Side-chain substitutions in a nanobody against ImmR

The target was the HTH-type transcriptional regulator ImmR from Bacillota.

Target sequence: MKFQRIQDLRIDNDLTIKEISAMLGLHRDVYSRYEKGLRDFPIDILIKLADIYHCSIDYLVGRVDTK

Starting nanobody, numbered sequentially along the chain: EVQLVESGGGVVQPGGSLRLSCAASGFTSSTAAMYWYRQAAGIERELIASIPRNGLELYVDSVKGRFTISRDNSENTMYLQMNSLRAEDTGLYYCTAKVRRYGGGIDYDEDYWGQGTLVTVSS

Backbone model:
Amino acid sequence: MKFQRIQDLRIDNDLTIKEISAMLGLHRDVYSRYEKGLRDFPIDILIKLADIYHCSIDYLVGRVDTK
Amino acid sequence: EVQLVESGGGVVQPGGSLRLSCAASGFTSSTAAMYWYRQAAGIERELIASIPRNGLELYVDSVKGRFTISRDNSENTMYLQMNSLRAEDTGLYYCTAKVRRYGGGIDYDEDYWGQGTLVTVSS
């Protein structure tokens, strides 16, 4: 499942796939598959992304529109 | 010519503090996204903190709450305040920037790297 907001947050924060992968300790191919929706994000990675982007998991996955 | 020059590295005891500086020249720092990387021996460089062109500072979990990235646009300089240092923070610290350039009729980002400043945390 693809979460467009996760891609939008990465671009808005001036990060390439390589750069956010490095922040997460993931190979860029692994992260790329998650962001493209080819594999589902593990929960621990969503928690890390929420912390990085200063937002809730609900915001990341589009359940709410308020950070 | 674009240059990034890191300074402020040194030897500190665990629990100590250091402030790294990244002096920018050849571009205006407020128009660039800027980043701190670190590299421990035998390991790939890791991105630890950044200031996007617009928005809030970003940190990896391992430094969040201990390191503070900031930018002083009047000095054209980025800083990394490192507190509560641990042995695993030892490494070579690089600043980098994505600088907007114009060429071939289009805008593009070009990456620049400093030479690094060494931080050693030892008991």

All structures and changes in binding described here were predicted by computation, and none was measured.

When Pro52→Ala was applied to the binder's CDR2, contact with the target was predicted to weaken. The proline had rested against the target's Asn13 and Asp14, and the alanine variant could not be placed reliably. Alanine is smaller and leaves the backbone freer, so with no other change it may have supported the loop less well. The starting sequence remained the working design.

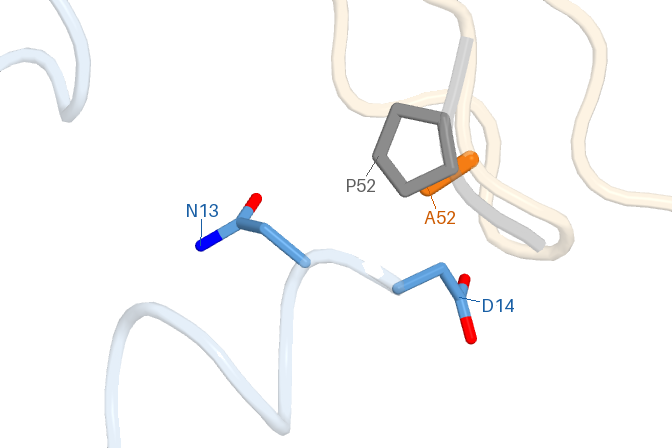
Pro52→Ala laid onto the earlier design's pose beside Asn13 and Asp14, with the old side chain gray, the new one orange and the target's residues blue. These views use one predicted model apiece and draw its polar contacts as dashes; some don't hold up in repeat predictions, and the text doesn't count them.

Carrying Ala33→His in CDR1, the binder formed a weaker modelled interaction than the working design did. Alanine had sat against the target's Asp14, whereas histidine gave no trustworthy complex. The ring may have been too large for a space that suited a methyl group, and Ala33 stayed.

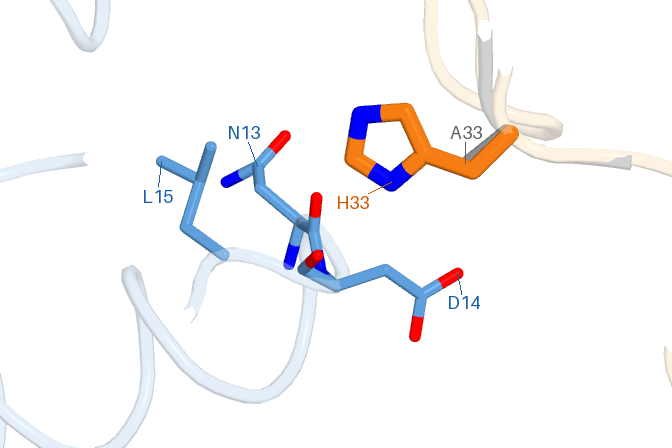
Ala33→His with the target's Asn13, Asp14 and Leu15.

The binder bearing Leu58→Val in CDR2 was expected to stick to the target worse than the working design. Leucine had reached the target's Asn13, Leu15 and Ile52. The variant's binding position was uncertain, but valine is a carbon shorter and perhaps could not span that surface with the loop as it then stood. It was not carried forward.

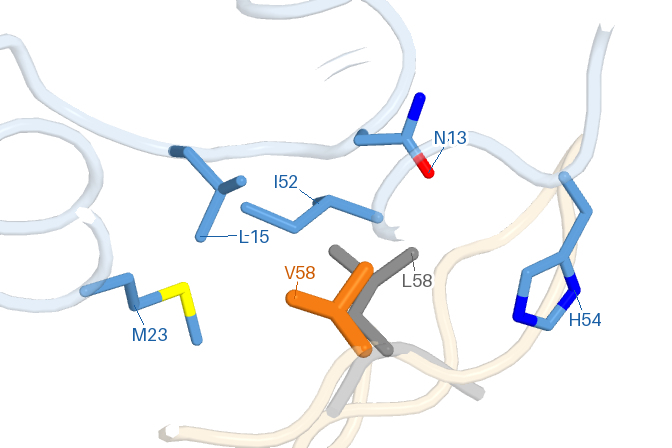
Leu58→Val with the target's Asn13, Leu15, Met23, Ile52 and His54.

Leu58→Val/Tyr59→Gly rendered the binder less potent in predicted binding, and the pair was set aside. Besides shortening the leucine, it removed a CDR2 tyrosine that had only grazed the target's Met23 and Ile52. No dependable arrangement emerged. Valine alone had already been unfavorable, so the glycine's share was unclear.

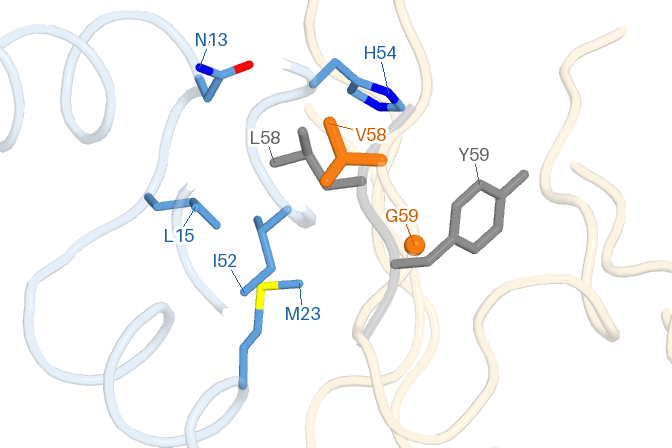
Leu58→Val/Tyr59→Gly laid onto the earlier pose, with the target's Asn13, Leu15, Met23, Ile52 and His54.

The short version for Leu58→Asp: likely worse binding. A negative charge replaced the hydrocarbon that had lain against the target's Asn13, Leu15 and Ile52, and the new contacts could not be assigned. Stripping water from a carboxylate is costly, and this largely nonpolar patch probably offered little in return. Leucine was retained.

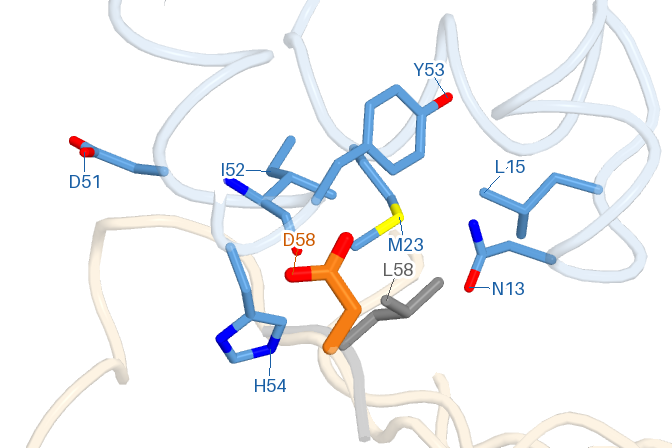
Leu58→Asp laid onto the earlier pose, with target residues including Asn13, Leu15, Met23, Asp51 and Ile52.

With Leu56→Glu applied in CDR2, predicted binding persisted about unchanged. Glutamate leaned on the target's His54 just as leucine had. The position was perhaps exposed enough for the carbon stem to make contact while the charge stayed in water. With no clear gain, the working design kept Leu56.

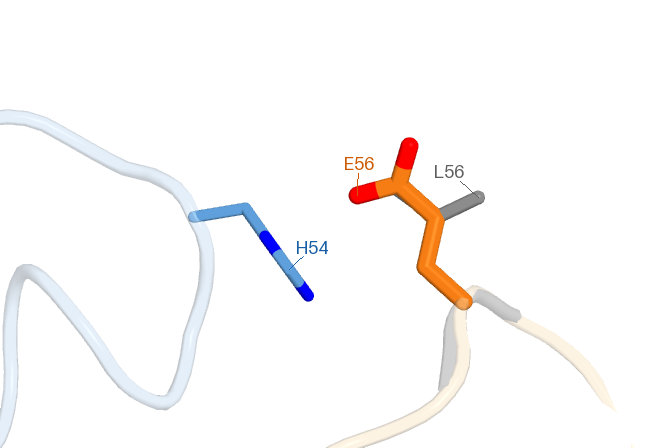
Leu56→Glu beside the target's His54.

Carrying Tyr35→Trp/Ser50→Thr, the binder formed a weaker computed interaction than the working design. In CDR1, Tyr35 had hydrogen-bonded to the backbone of the target's Asp14, while Ser50 in CDR2 had brushed the target's Leu15. Both replacements added bulk, and the variant found no convincing fit. Crowding was a plausible cause, though neither substitution could be blamed individually. Both were dropped.

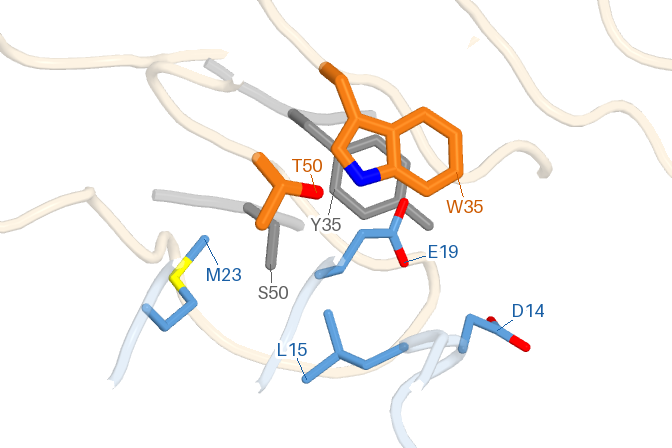
Tyr35→Trp/Ser50→Thr with the target's Asp14, Leu15, Glu19 and Met23.

The binder bearing Leu58→Ile was predicted to stick about as well as the working design. Isoleucine kept the target's Asn13 and Ile52 within reach and exchanged Leu15 for Met23. Elsewhere, the binder's Tyr37 gained a hydrogen bond to the target's Glu19. The target's Asp51 no longer lay near the like charge of binder Asp61, but its backbone lost a hydrogen bond from binder Lys64. These changes may have cancelled out, and the substitution was not adopted.

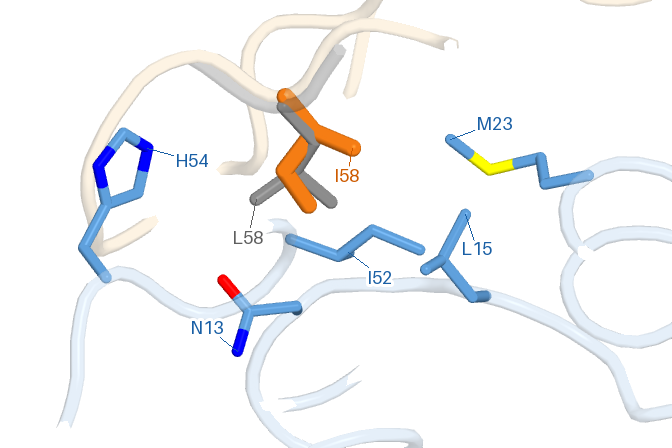
Leu58→Ile with the target's Asn13, Leu15, Met23, Ile52 and His54.

Leu58→Ser left the binder with a lower expected potency and was rejected. Leucine's contacts with the target's Asn13, Leu15 and Ile52 gave way to a complex too uncertain to interpret. Serine is small and polar, so together with aspartate it suggested that this position needed a nonpolar side chain.

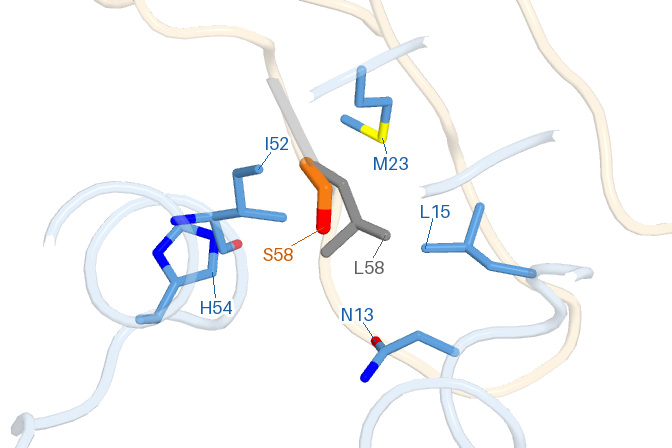
Leu58→Ser laid onto the earlier pose, with the target's Asn13, Leu15, Met23, Ile52 and His54.

For Pro52→Ala/Asn54→Arg, the short version was better predicted binding. In CDR2, Asn54 had only skimmed the target's Asp12 and Asp14, but the longer, positively charged arginine formed a salt bridge with Asp12. Ala52 kept proline's contacts with the target's Asn13 and Asp14. Nearby, binder Leu56 moved from the target's His54 to its Asn13 and Tyr53, binder Glu57 lost its backbone hydrogen bond to His54, and binder Leu58 let go of Asn13. The binder's Tyr35 also came against the target's Glu19.

Because Pro52→Ala alone had been unfavorable, the arginine probably drove the gain, although it was never tested without the alanine. This variant became the working design.

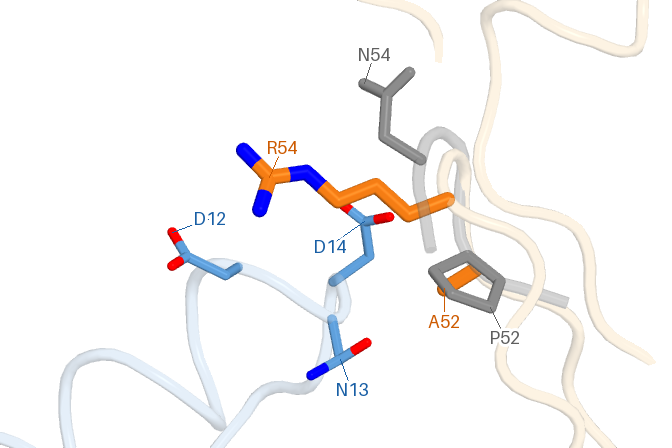
Pro52→Ala/Asn54→Arg with the target's Asp12, Asn13 and Asp14.

When Ser50→Asp/Leu56→Ile was applied, the modelled hold on the target weakened greatly. The binder's Ser50 had lain at the edge of the target's Leu15 and Met23, and its Leu56 against the target's Asn13 and Tyr53. The variant had no reliable placement. A charge beside nonpolar residues could have been responsible, as could isoleucine's different branching, and neither substitution was kept.

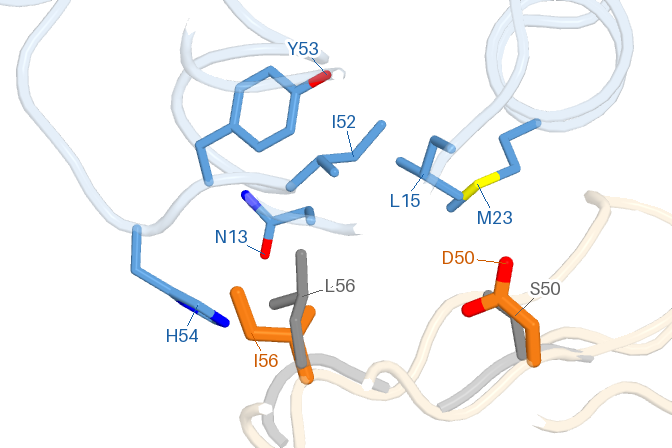
Ser50→Asp/Leu56→Ile with the target's Asn13, Leu15, Met23, Ile52, Tyr53 and His54.

Carrying Leu58→Val, now alongside Ala52 and Arg54, the binder formed a far stronger predicted interaction than the working design, and took its place. Leucine had touched the target's Leu15, Met23 and Ile52, while valine held only Met23 and Ile52, so the contacts alone did not explain the gain. The same substitution had been unfavorable in the starting sequence. The altered CDR2 may have sat in a way that suited a shorter side chain, which is a reason to retest a substitution after its neighbors change.

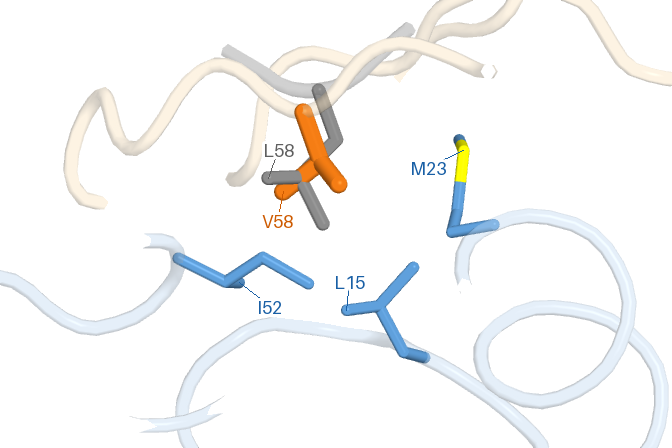
Leu58→Val with the target's Leu15, Met23 and Ile52.

The binder bearing Tyr59→Gly was computed to stick far worse than the working design. Tyrosine and glycine both made only glancing contact with the target's Met23, so the interface offered no explanation. The tyrosine may have steadied the strand carrying the binder's Val58 and Val60, a job that flexible glycine would do poorly. Tyr59 stayed.

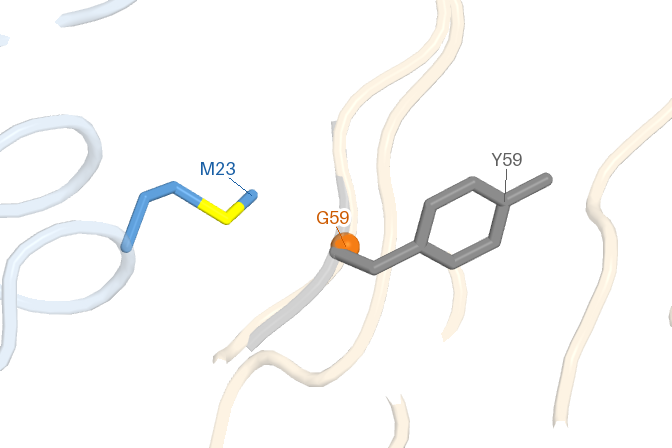
Tyr59→Gly beside the target's Met23.

Ala33→Arg rendered the binder much less potent in the prediction and was discarded. Alanine lay against the target's Asp14, so a positive charge might have looked attractive, yet no credible complex resulted. As with histidine, the likely difficulty was space, since an opposite charge helps little if the side chain carrying it cannot fit.

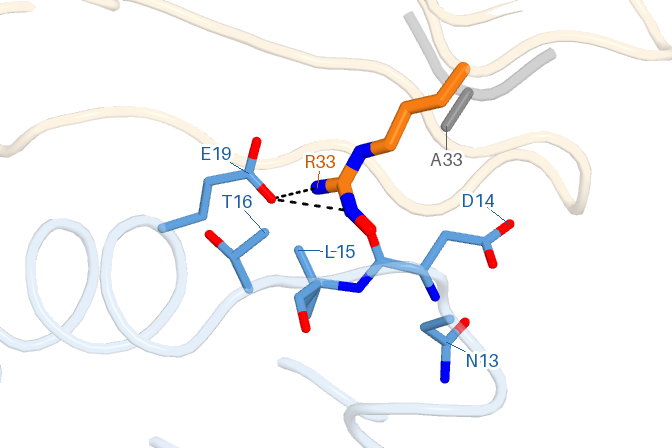
Ala33→Arg with the target's Asn13, Asp14, Leu15, Thr16 and Glu19.

In short, Leu56→Thr/Lys98→Tyr meant far worse expected binding. In CDR3, Lys98 had made a hydrogen bond to the backbone of the target's Asp14 and a salt bridge with its Glu19, while binder Leu56 had covered the target's Asn13 and Tyr53. The variant's contacts were unresolved. Neutral tyrosine could not replace the salt bridge, and threonine offered less nonpolar surface, so either could have contributed. The working design was unchanged.

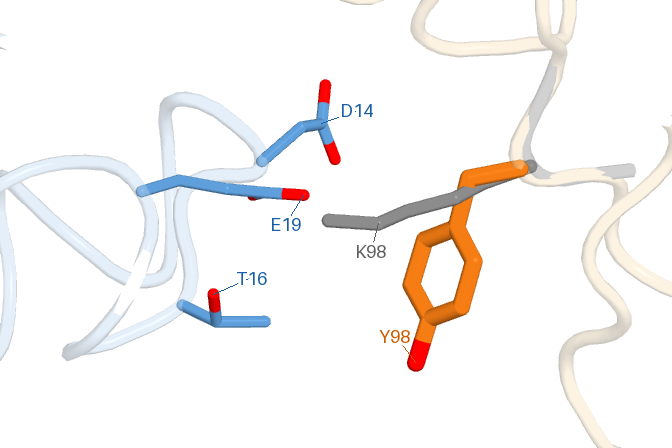
Lys98→Tyr laid onto the earlier pose, with the target's Asp14, Thr16 and Glu19.

When Val58→Ile was applied, binding was predicted to weaken. Isoleucine kept valine's contacts with the target's Met23 and Ile52 and added Leu15, while the binder's Ala52 lost touch with the target's Asp14. The extra carbon may have nudged the loop out of its preferred position, so that touching more of the patch brought no benefit. Val58 was retained.

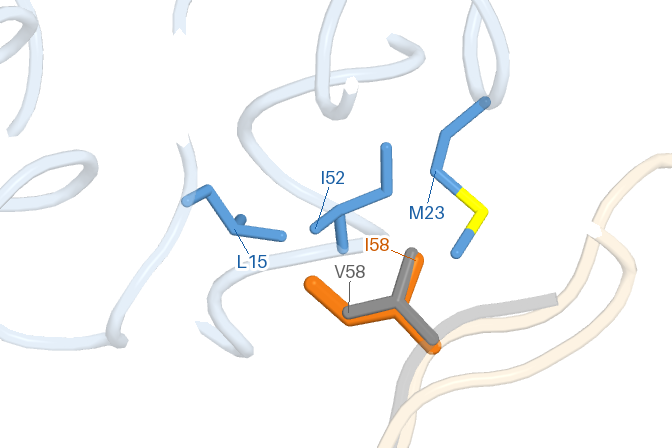
Val58→Ile with the target's Leu15, Met23 and Ile52.

Carrying Tyr35→Phe, the binder formed a stronger modelled interaction than the working design. Removing the hydroxyl ended the hydrogen bond to the backbone of the target's Asp14, while the ring stayed against the target's Glu19. The binder's Ala52 lost its Asp14 contact here too, so that loss was no sure sign of harm. The contacts did not account for the improvement, though the hydrogen bond may not have repaid the cost of taking the hydroxyl out of water. The substitution was carried forward.

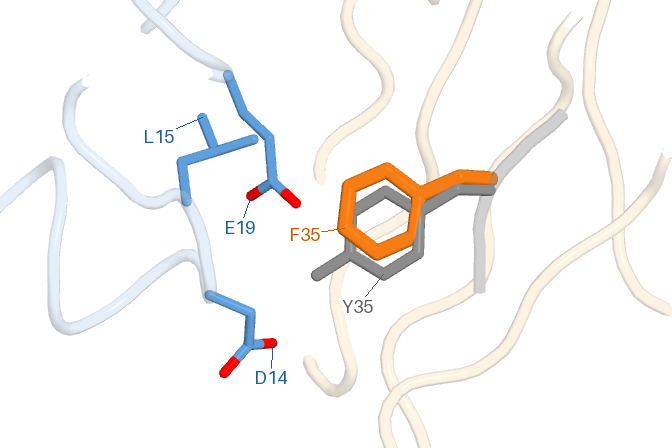
Tyr35→Phe with the target's Asp14, Leu15 and Glu19.

The best design overall carried Tyr35→Phe/Pro52→Ala/Asn54→Arg/Leu58→Val. Its predicted binding was far better than that of the start, and its interface was modelled with confidence.

Final sequence: EVQLVESGGGVVQPGGSLRLSCAASGFTSSTAAMFWYRQAAGIERELIASIARRGLEVYVDSVKGRFTISRDNSENTMYLQMNSLRAEDTGLYYCTAKVRRYGGGIDYDEDYWGQGTLVTVSS

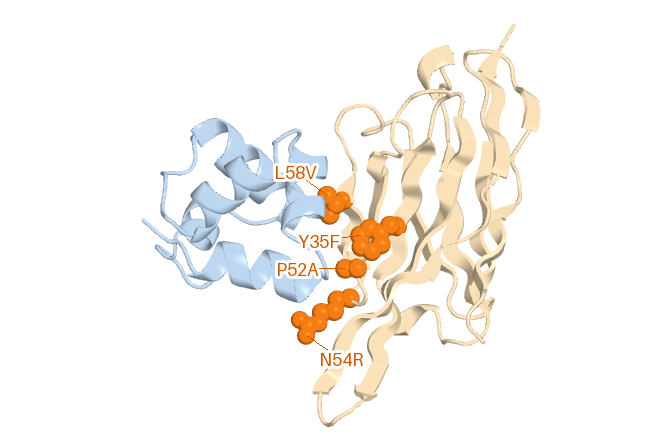
The whole final complex, with the target pale blue, the binder pale orange and the side chains that differ from the start as orange spheres.

The predictions favored a binder that met this target's acidic residues with well-placed positive charges. In the final complex, binder Arg53 held the target's Asp14 through a salt bridge and a backbone hydrogen bond, and binder Lys98 linked the backbone of that aspartate to the target's Glu19. Arginine was also favored at binder position 54, paired with Ala52, although its salt bridge to the target's Asp12 was not among the final contacts. Beside these charges, the preferred binder residues were a small alanine at 33 and a phenylalanine at 35.

The rest of the interface was largely nonpolar. Binder Leu56 lay on the target's Asn13 and Tyr53, and binder Val58 on its Met23 and Ile52, with valine preferred only once Ala52 and Arg54 were present. From the framework, Leu47 covered the target's Glu19, Ala22 and Met23, Val60 met that same methionine, and Asp61 added a salt bridge to the target's Lys48. The predictions argued against bulky side chains at binder position 33, aspartate or serine at 58 and glycine at 59. They also disfavored the paired substitutions that enlarged positions 35 and 50, put an acid at 50 or removed Lys98.